The target is a multidrug resistance operon repressor from Pandoraea.

Target sequence: MSEPPVSVSPTAPTSQPDAPHGDPPRNAYDIDDSLGYLVARVRQLILAELTKETSQYGLTSTQATMLYKVATGKSKTAADLARDYCIDASAVTRLLDRLEAHGLLERERSKMDRRTVNLSATEAGHAMADRMPDIFVRAADHLLQGFTPEEVGFLKSLLRRVIVNGEAG

Starting minibinder sequence: MEEEEGGGSREERKRRIKKKIDKILDKLDKRKEALLKAIRKSSGDPEETEKLKKELVKVEQAYEYFAELEASL

Predicted complex (target, then binder):
Amino acid sequence: MSEPPVSVSPTAPTSQPDAPHGDPPRNAYDIDDSLGYLVARVRQLILAELTKETSQYGLTSTQATMLYKVATGKSKTAADLARDYCIDASAVTRLLDRLEAHGLLERERSKMDRRTVNLSATEAGHAMADRMPDIFVRAADHLLQGFTPEEVGFLKSLLRRVIVNGEAG
Amino acid sequence: MEEEEGGGSREERKRRIKKKIDKILDKLDKRKEALLKAIRKSSGDPEETEKLKKELVKVEQAYEYFAELEASL
């Protein structure tokens, strides 16, 4: 109940049907070995590692990551954030309200297009964002123990290829 | 929004589901902030802090799930 699935169609892990022929070990489809399940589990673990670190600074992982993207110029508007996190305007507004309440971020409606909400980090927001690379590295290091740099690079490159294929439609 | 046809019951159902998800997200967001405050107050009790951090992770994971579900509608 407290652990929702992430963008996959999960099935019960303890009594999965195997291949169409019913032979479990050989060439059998295993939902727990599927790309979708593996990616969902990795995402959950990354989020957990990040939030354990960022909560020490009074932020969730999403709040901290979003602040970092604004502070480094990777996301300039509320629409950029909505697109980056695949969430609607009300969810973005909640997050921005929290970051403003923490004194870390400011919003300004564009004079050129009043539908555009420009984002900037405050001085405190930049100071907080400066801590985030170390947090990101520590979280990644924990999950990637025993990987070589070549393995990590290859893993990332394969994931980028999947993303390109999926965004091409 | 999508109520252009005389029988738009699918779009009305989507709208109702999104509204229910928004309520869930609002509750989860408030829970996240309460847990962050509680973690700050628990700084002298490592066992309580760890328990609260585990709960925060669960709440944040639930939030991610519902936010992605809403975006898929």
């Amino acid at each position: 109940m407290s652990e929702p699935p992430v963008s996959v169609s999960p099935t019960a892990p303890t009594s999965q049907p195997d291949a169409p022929h019913g032979d479990p070990p050989r060439n059998a489809y295993d939902i727990d070995d599927s790309l979708g399940y593996l990616v969902a589990r990795v995402r959950q673990l990354i989020l957990a590692e990040l939030t354990k670190e960022t909560s020490q600074y009074g932020l969730t992982s999403t709040q901290a990551t979003m602040l970092y993207k604004v502070a480094t110029g990777k996301s300039k508007t509320a629409a950029d954030l909505a697109r980056d996190y695949c969430i609607d305007a009300s969810a973005v507004t909640r997050l921005l309200d929290r970051l403003e309440a923490h004194g870390l971020l400011e919003r300004e409606r564009s004079k050129m297009d009043r539908r555009t909400v420009n984002l900037s980090a405050t001085e405190a927001g930049h100071a907080m964002a400066d801590r985030m690379p170390d947090i990101f590295v520590r979280a990644a290091d924990h999950l990637l123990q025993g990987f070589t740099p070549e393995e990590v690079g290859f893993l990332k490159s394969l994931l980028r290829r999947v993303i390109v294929n999926g965004e091409a439609g | 929004m999508e109520e252009e046809e005389g029988g738009g019951s699918r779009e009305e159902r989507k709208r109702r589901i999104k509204k229910k998800i928004d309520k869930i997200l609002d509750k989860l967001d408030k829970r996240k902030e309460a847990l962050l405050k509680a973690i700050r107050k628990s700084s002298g009790d490592p066992e309580e802090t760890e328990k609260l951090k585990k709960e925060l992770v669960k709440v944040e994971q639930a939030y991610e799930y519902f936010a992605e579900l809403e975006a898929s509608l």

All structures and binding outcomes below are computed by a model, and none is measured.

## Candidate 1: position 60

Substituting E to T at binder position 60 gives a tie with the starting design in predicted binding. The glutamate hydrogen-bonds to target T51, S61 and T62. The shorter threonine gives up those bonds and rests against target T51, S55 and T60. The pose shifts, bringing binder Y63 and E64 against target T60, which may offset the loss. The starting design remains the incumbent.

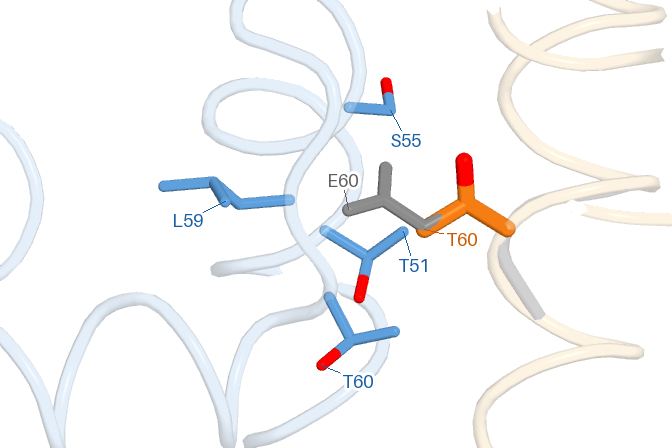
E to T at binder position 60 near target T51, S55 and T60, with the old binder laid onto the new pose, the old side chain gray, the new one orange and target residues blue. Throughout, dashed lines are the polar contacts of just the one model drawn; the text counts only contacts that most of the models share.

## Candidate 2: position 68

The substitution E to Q at position 68 registers as a predicted gain in affinity. The glutamate has no lasting contact with the target, whereas the glutamine hydrogen-bonds to the backbone of target Y85 and lies against C86. An amide can donate a hydrogen bond, which a charged carboxylate cannot, and this plausibly helps. Binder L25 also comes to rest on target R94. The candidate becomes the incumbent.

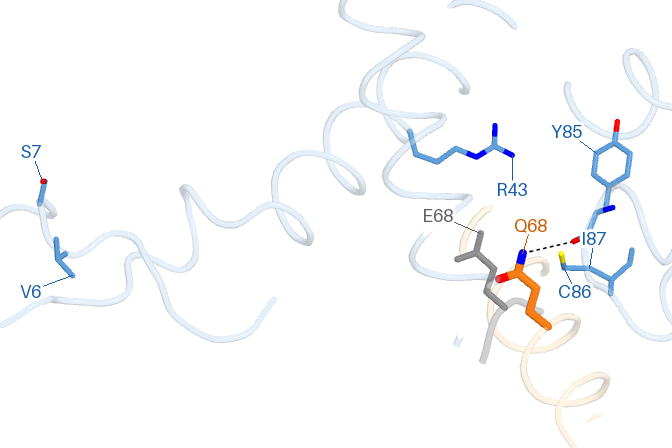
E to Q at binder position 68, with target Y85, C86 and I87.

## Candidate 3: position 33

For the E to Y variant at position 33, predicted binding is weaker than the incumbent's. The glutamate lies along target R98 and forms a salt bridge with it. Tyrosine is bulkier and uncharged, so the lost charge pairing is a likely cause, although the variant yields no reliable pose in which to check. E33 stays.

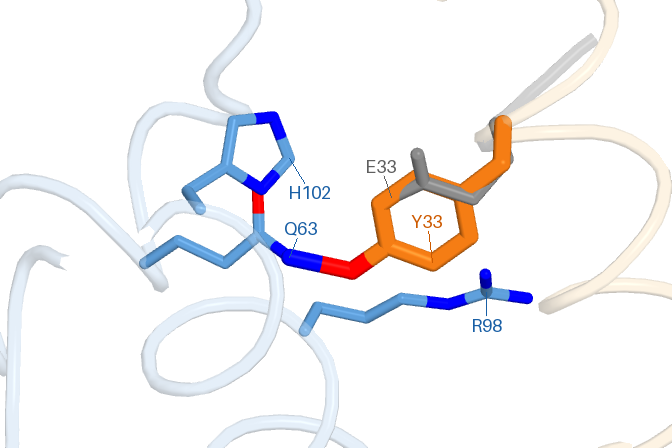
E to Y at binder position 33, with target Q63, R98 and H102.

## Candidate 4: positions 53, 70 and 71

With K to Y at position 53, E to L at position 70 and A to P at position 71, the target is predicted to be engaged less well than by the incumbent. Binder K53 normally hydrogen-bonds to the backbone of target K52, binder E70 bonds to target S90, and binder A71 sits against target I87 and D88. The variant cannot be placed with confidence. Proline may disrupt the end of the second helix, but the three effects cannot be separated, and none of the substitutions is kept.

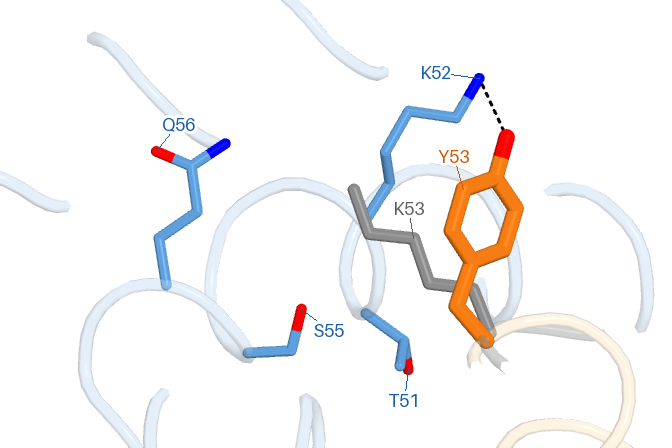
K to Y at binder position 53, with target T51, K52, S55 and Q56.

## Candidate 5: position 70

Comparing E to K at position 70 with the incumbent gives the incumbent a large advantage in predicted binding. The glutamate hydrogen-bonds to target S90 but lies close to the like charge of target D88, so lysine might seem the natural partner. Yet the model finds no dependable pose for the variant, and the contacts do not explain the loss. The incumbent stands.

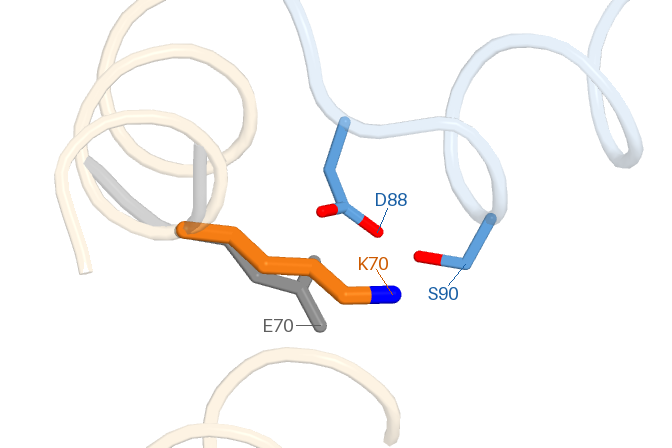
E to K at binder position 70 near target D88 and S90, with the variant laid onto the earlier design's pose.

## Candidate 6: position 63

The model marks Y to W at position 63 as a gain in affinity. The tyrosine touches target A91, R94 and L95 and hydrogen-bonds to the A91 backbone. Tryptophan gives up that bond and the R94 contact but reaches target I87, suggesting that this patch values nonpolar coverage more than a hydroxyl. Elsewhere, binder D29 switches its salt bridge from target R98 to R94, and binder E60 bonds to target T51. W63 is carried forward.

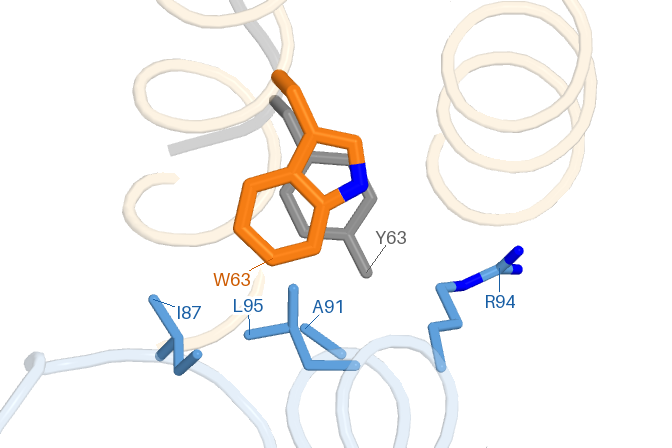
Y to W at binder position 63, with target I87, A91, R94 and L95.

## Candidate 7: position 25

The L to K variant at position 25 has weaker computed binding than the incumbent. The leucine leans against target R94, while the lysine makes no persistent contact and the binder adopts a different pose. Arginine offers a hydrocarbon stem for nonpolar packing, but its charge would be expected to repel a lysine. L25 is retained.

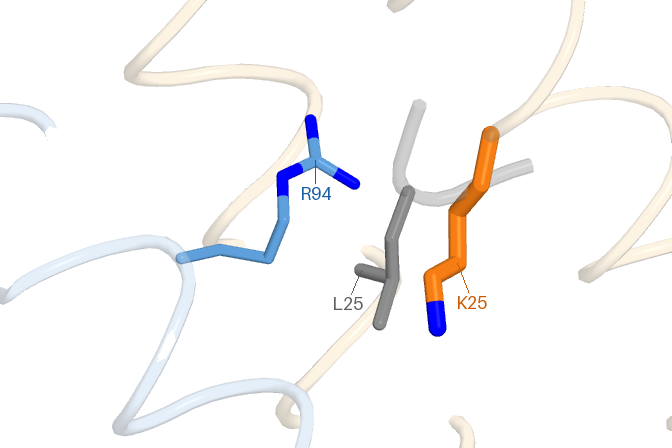
L to K at binder position 25, with target R94.

## Candidate 8: positions 30, 40, 57 and 63

With K to D at position 30, R to V at position 40, V to I at position 57 and W to F at position 63, the model expects better engagement of the target than the incumbent achieves. Binder D30 forms a salt bridge with target R98 where the lysine had no steady partner, and binder D29 returns to that same arginine. Binder V40 only brushes the target near S55.

On the second helix, I57 retains the valine's contacts with target A48 and T51 and adds K52. Binder F63 covers target A91, R94 and L95, letting go of I87. Better charge matching and packing could both contribute, and all four substitutions pass into the new incumbent.

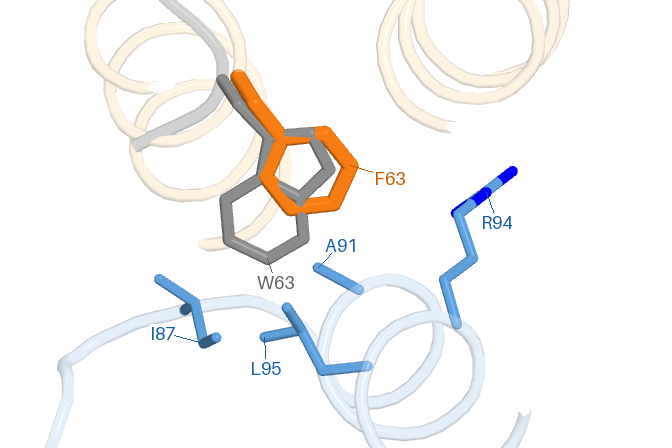
W to F at binder position 63, with target I87, A91, R94 and L95.

## Candidate 9: positions 5, 32 and 50

Setting E to D at position 5, K to M at position 32 and E to K at position 50 against the incumbent gives the candidate the advantage in predicted binding. Binder positions 5 and 50 make no regular target contact before or after. At position 32, a lysine that grazes target T60 and L95 becomes a methionine seated against T60. This is the only direct gain in contact, though the outer substitutions could act through overall charge or helix stability. All three are adopted.

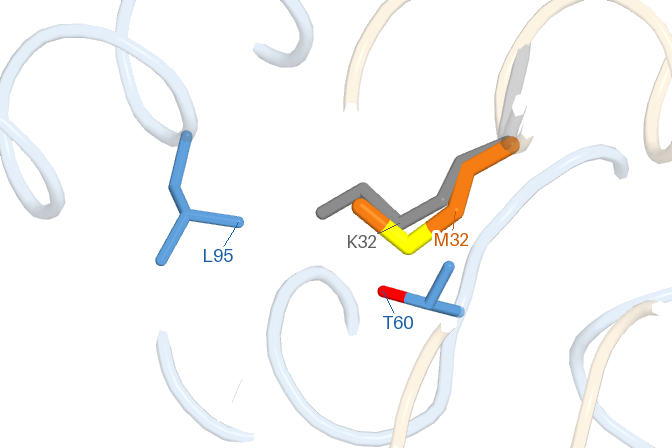
K to M at binder position 32, with target T60 and L95.

## Candidate 10: positions 22, 26, 36 and 64

Combining D to S at position 22, D to S at position 26, L to M at position 36 and E to L at position 64 signals a large predicted loss of affinity. Both aspartates form salt bridges with target R94, which serines cannot replace. Binder L64 likewise gives up the glutamate's salt bridge with target R43. Binder M36 keeps the leucine's contacts with target G58 and L59 but trades S55 for T60. Removing so much charge pairing is a plausible cause, though no substitution is isolated. The set is discarded.

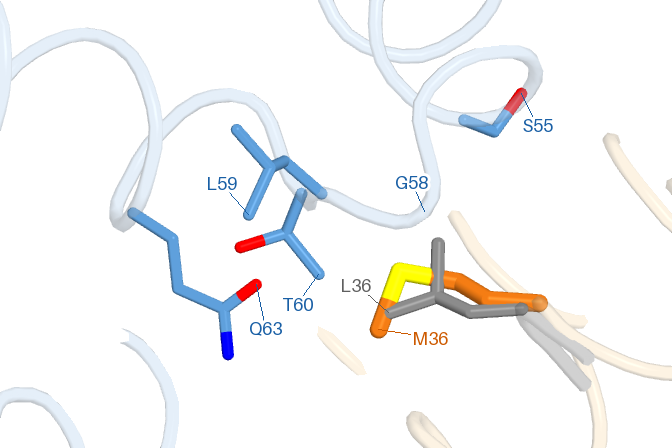
L to M at binder position 36, with target S55, G58, L59 and T60.

## Candidate 11: position 56

For L to K at position 56, modelled binding is far weaker than the incumbent's. The leucine sits against target T51, and no credible pose emerges with lysine. A reasonable inference is that this site needs a nonpolar side chain and tolerates a partly buried charge poorly. L56 stays.

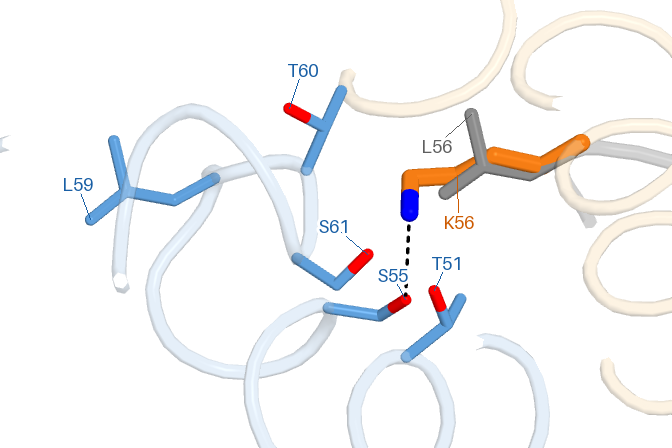
L to K at binder position 56, with target T51, S55 and L59.

## Candidate 12: positions 30 and 71

With D to E at position 30 and A to K at position 71, the target is predicted to be engaged about as well as by the incumbent. Binder E30 only skims target R98, losing the aspartate's salt bridge. Binder K71 keeps the alanine's contacts with target I87 and D88 and adds C86. The effects may cancel, or both may be small. The incumbent is unchanged.

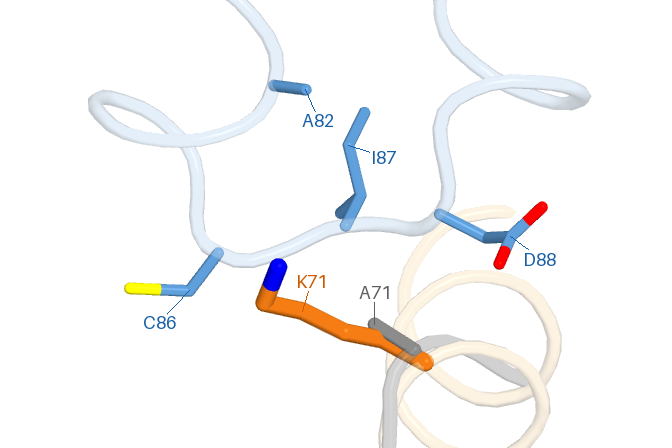
A to K at binder position 71, with target C86, I87 and D88.

## Candidate 13: position 61

Q to R at position 61 draws level with the incumbent in predicted binding. The glutamine touches target Q44 and hydrogen-bonds to its backbone. The arginine loses both interactions and approaches the like charge of target R41. That this costs so little suggests a minor role for the position. Q61 is retained.

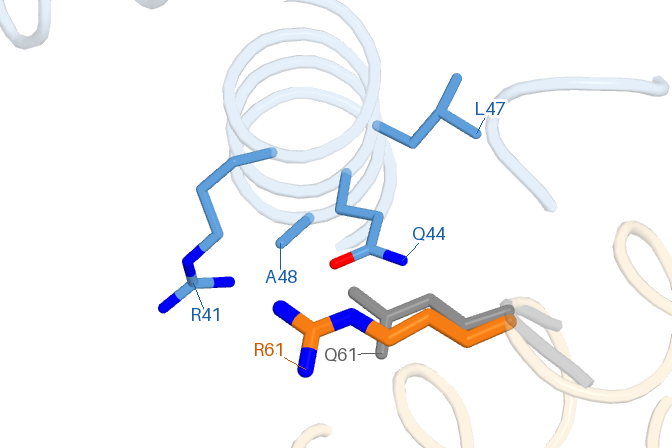
Q to R at binder position 61, with target R41 and Q44.

## Candidate 14: positions 57, 60, 63 and 68

The combination of I to V at position 57, E to Y at position 60, F to M at position 63 and Q to Y at position 68 registers as a large drop in predicted affinity. The model cannot settle on a pose. Tyrosine could hardly reproduce the hydrogen bonds from binder E60 to target T51, T60, S61 and T62, and methionine removes the ring lying over target A91 and L95. Binder I57 loses some bulk, while binder Q68 is by now only lightly engaged. The cause cannot be assigned, and the incumbent stands.

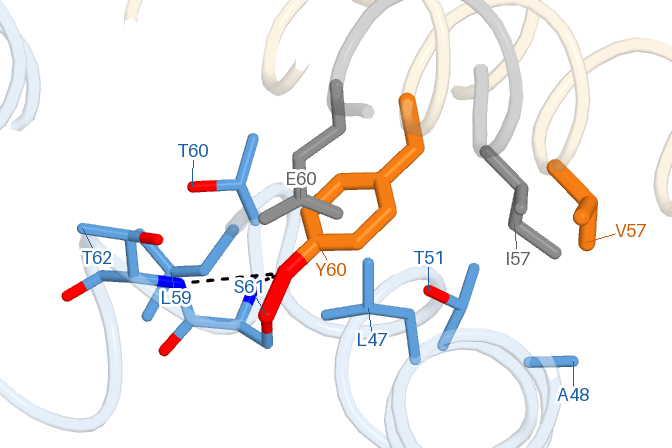
E to Y at binder position 60 and I to V at position 57, with target A48, T51, T60, S61 and T62.

## Candidate 15: positions 64 and 70

For the variant with E to L at position 64 and E to K at position 70, predicted binding is stronger than the incumbent's. Binder K70 turns the repulsion from target D88 into a salt bridge and keeps a hydrogen bond to S90, although it lies near the positive R94. Binder L64 loses the salt bridge to target R43 and makes only glancing contacts, while binder K18 releases target D88.

The same lysine fares far worse in candidate 5, and the same leucine belongs to the losing set of candidate 10. Their value apparently depends on each other or on the surrounding sequence. Both are carried forward.

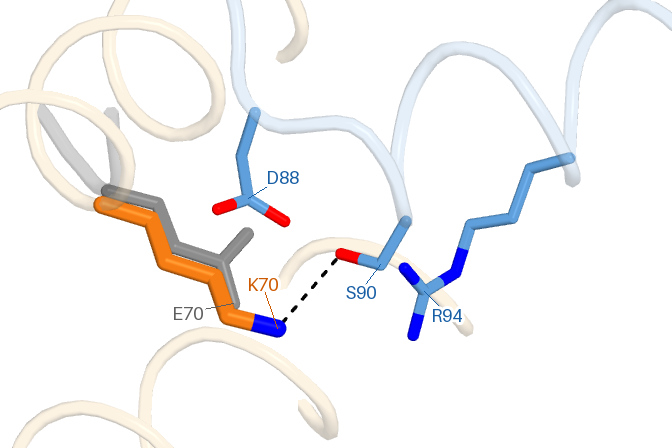
E to K at binder position 70, with target D88, S90 and R94.

## Candidate 16: position 60

With E to W at position 60, the target is predicted to be engaged worse than by the incumbent. Tryptophan touches target L47, A48, T51 and T60 and bonds to T62, but loses the glutamate's hydrogen bonds to T51 and S61. Binder I57 and Q61 lose contact with target T51 and Q44, respectively. Since the small threonine ties in candidate 1, crowding probably matters alongside the lost bonds. E60 stays.

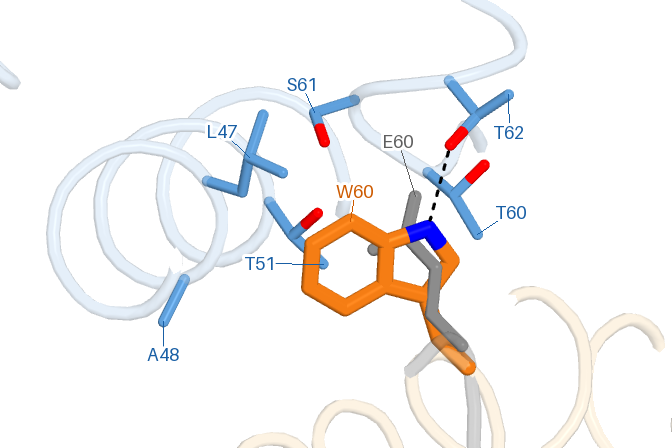
E to W at binder position 60, with target L47, A48, T51, T60, S61 and T62.

## What the target favors

The best design overall is candidate 15, which combines the substitutions of candidates 2, 6, 8, 9 and 15, with F replacing W at position 63. Its modelled interface is confident, and its predicted binding is far better than that of the starting design.

Final sequence: MEEEDGGGSREERKRRIKKKIDKILDKLDDRMEALLKAIVKSSGDPEETKKLKKELIKVEQAFLYFAQLKASL

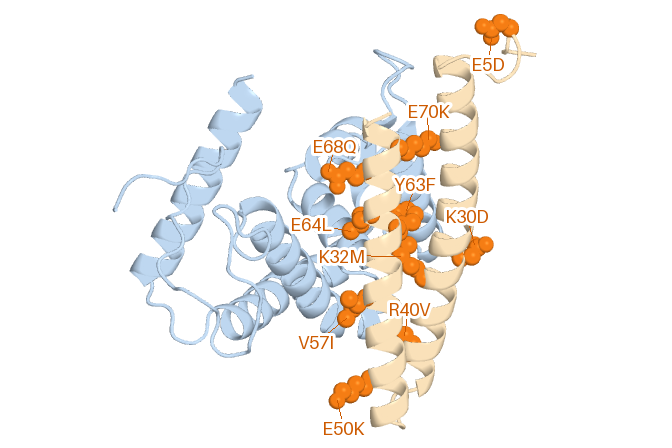
The final complex, with the target pale blue, the binder pale orange and side chains that differ from the start shown as orange spheres.

On the binder's first helix, the predictions favor acidic residues at positions 22 and 26 facing target R94, and at 29, 30 and 33 facing target R98. They favor nonpolar side chains at binder positions 25, 36, 56 and 57, against target R94 and the stretch from A48 to L59. Binder position 63 does well with tryptophan or phenylalanine over target A91 and L95.

Binder position 60 suits a glutamate bonding to target T51, S61 and T62, although threonine is tolerated in the starting design. At position 68, glutamine is preferred to glutamate. Lysine at 70 can pair with target D88, but is favored only in the later sequence that includes L64.

The predictions argue against lysine at binder positions 25 and 56, tyrosine at 33 and a bulky aromatic at 60. On the less certain evidence of combined substitutions, they also discourage removing the acids at 22 and 26 or placing proline at 71.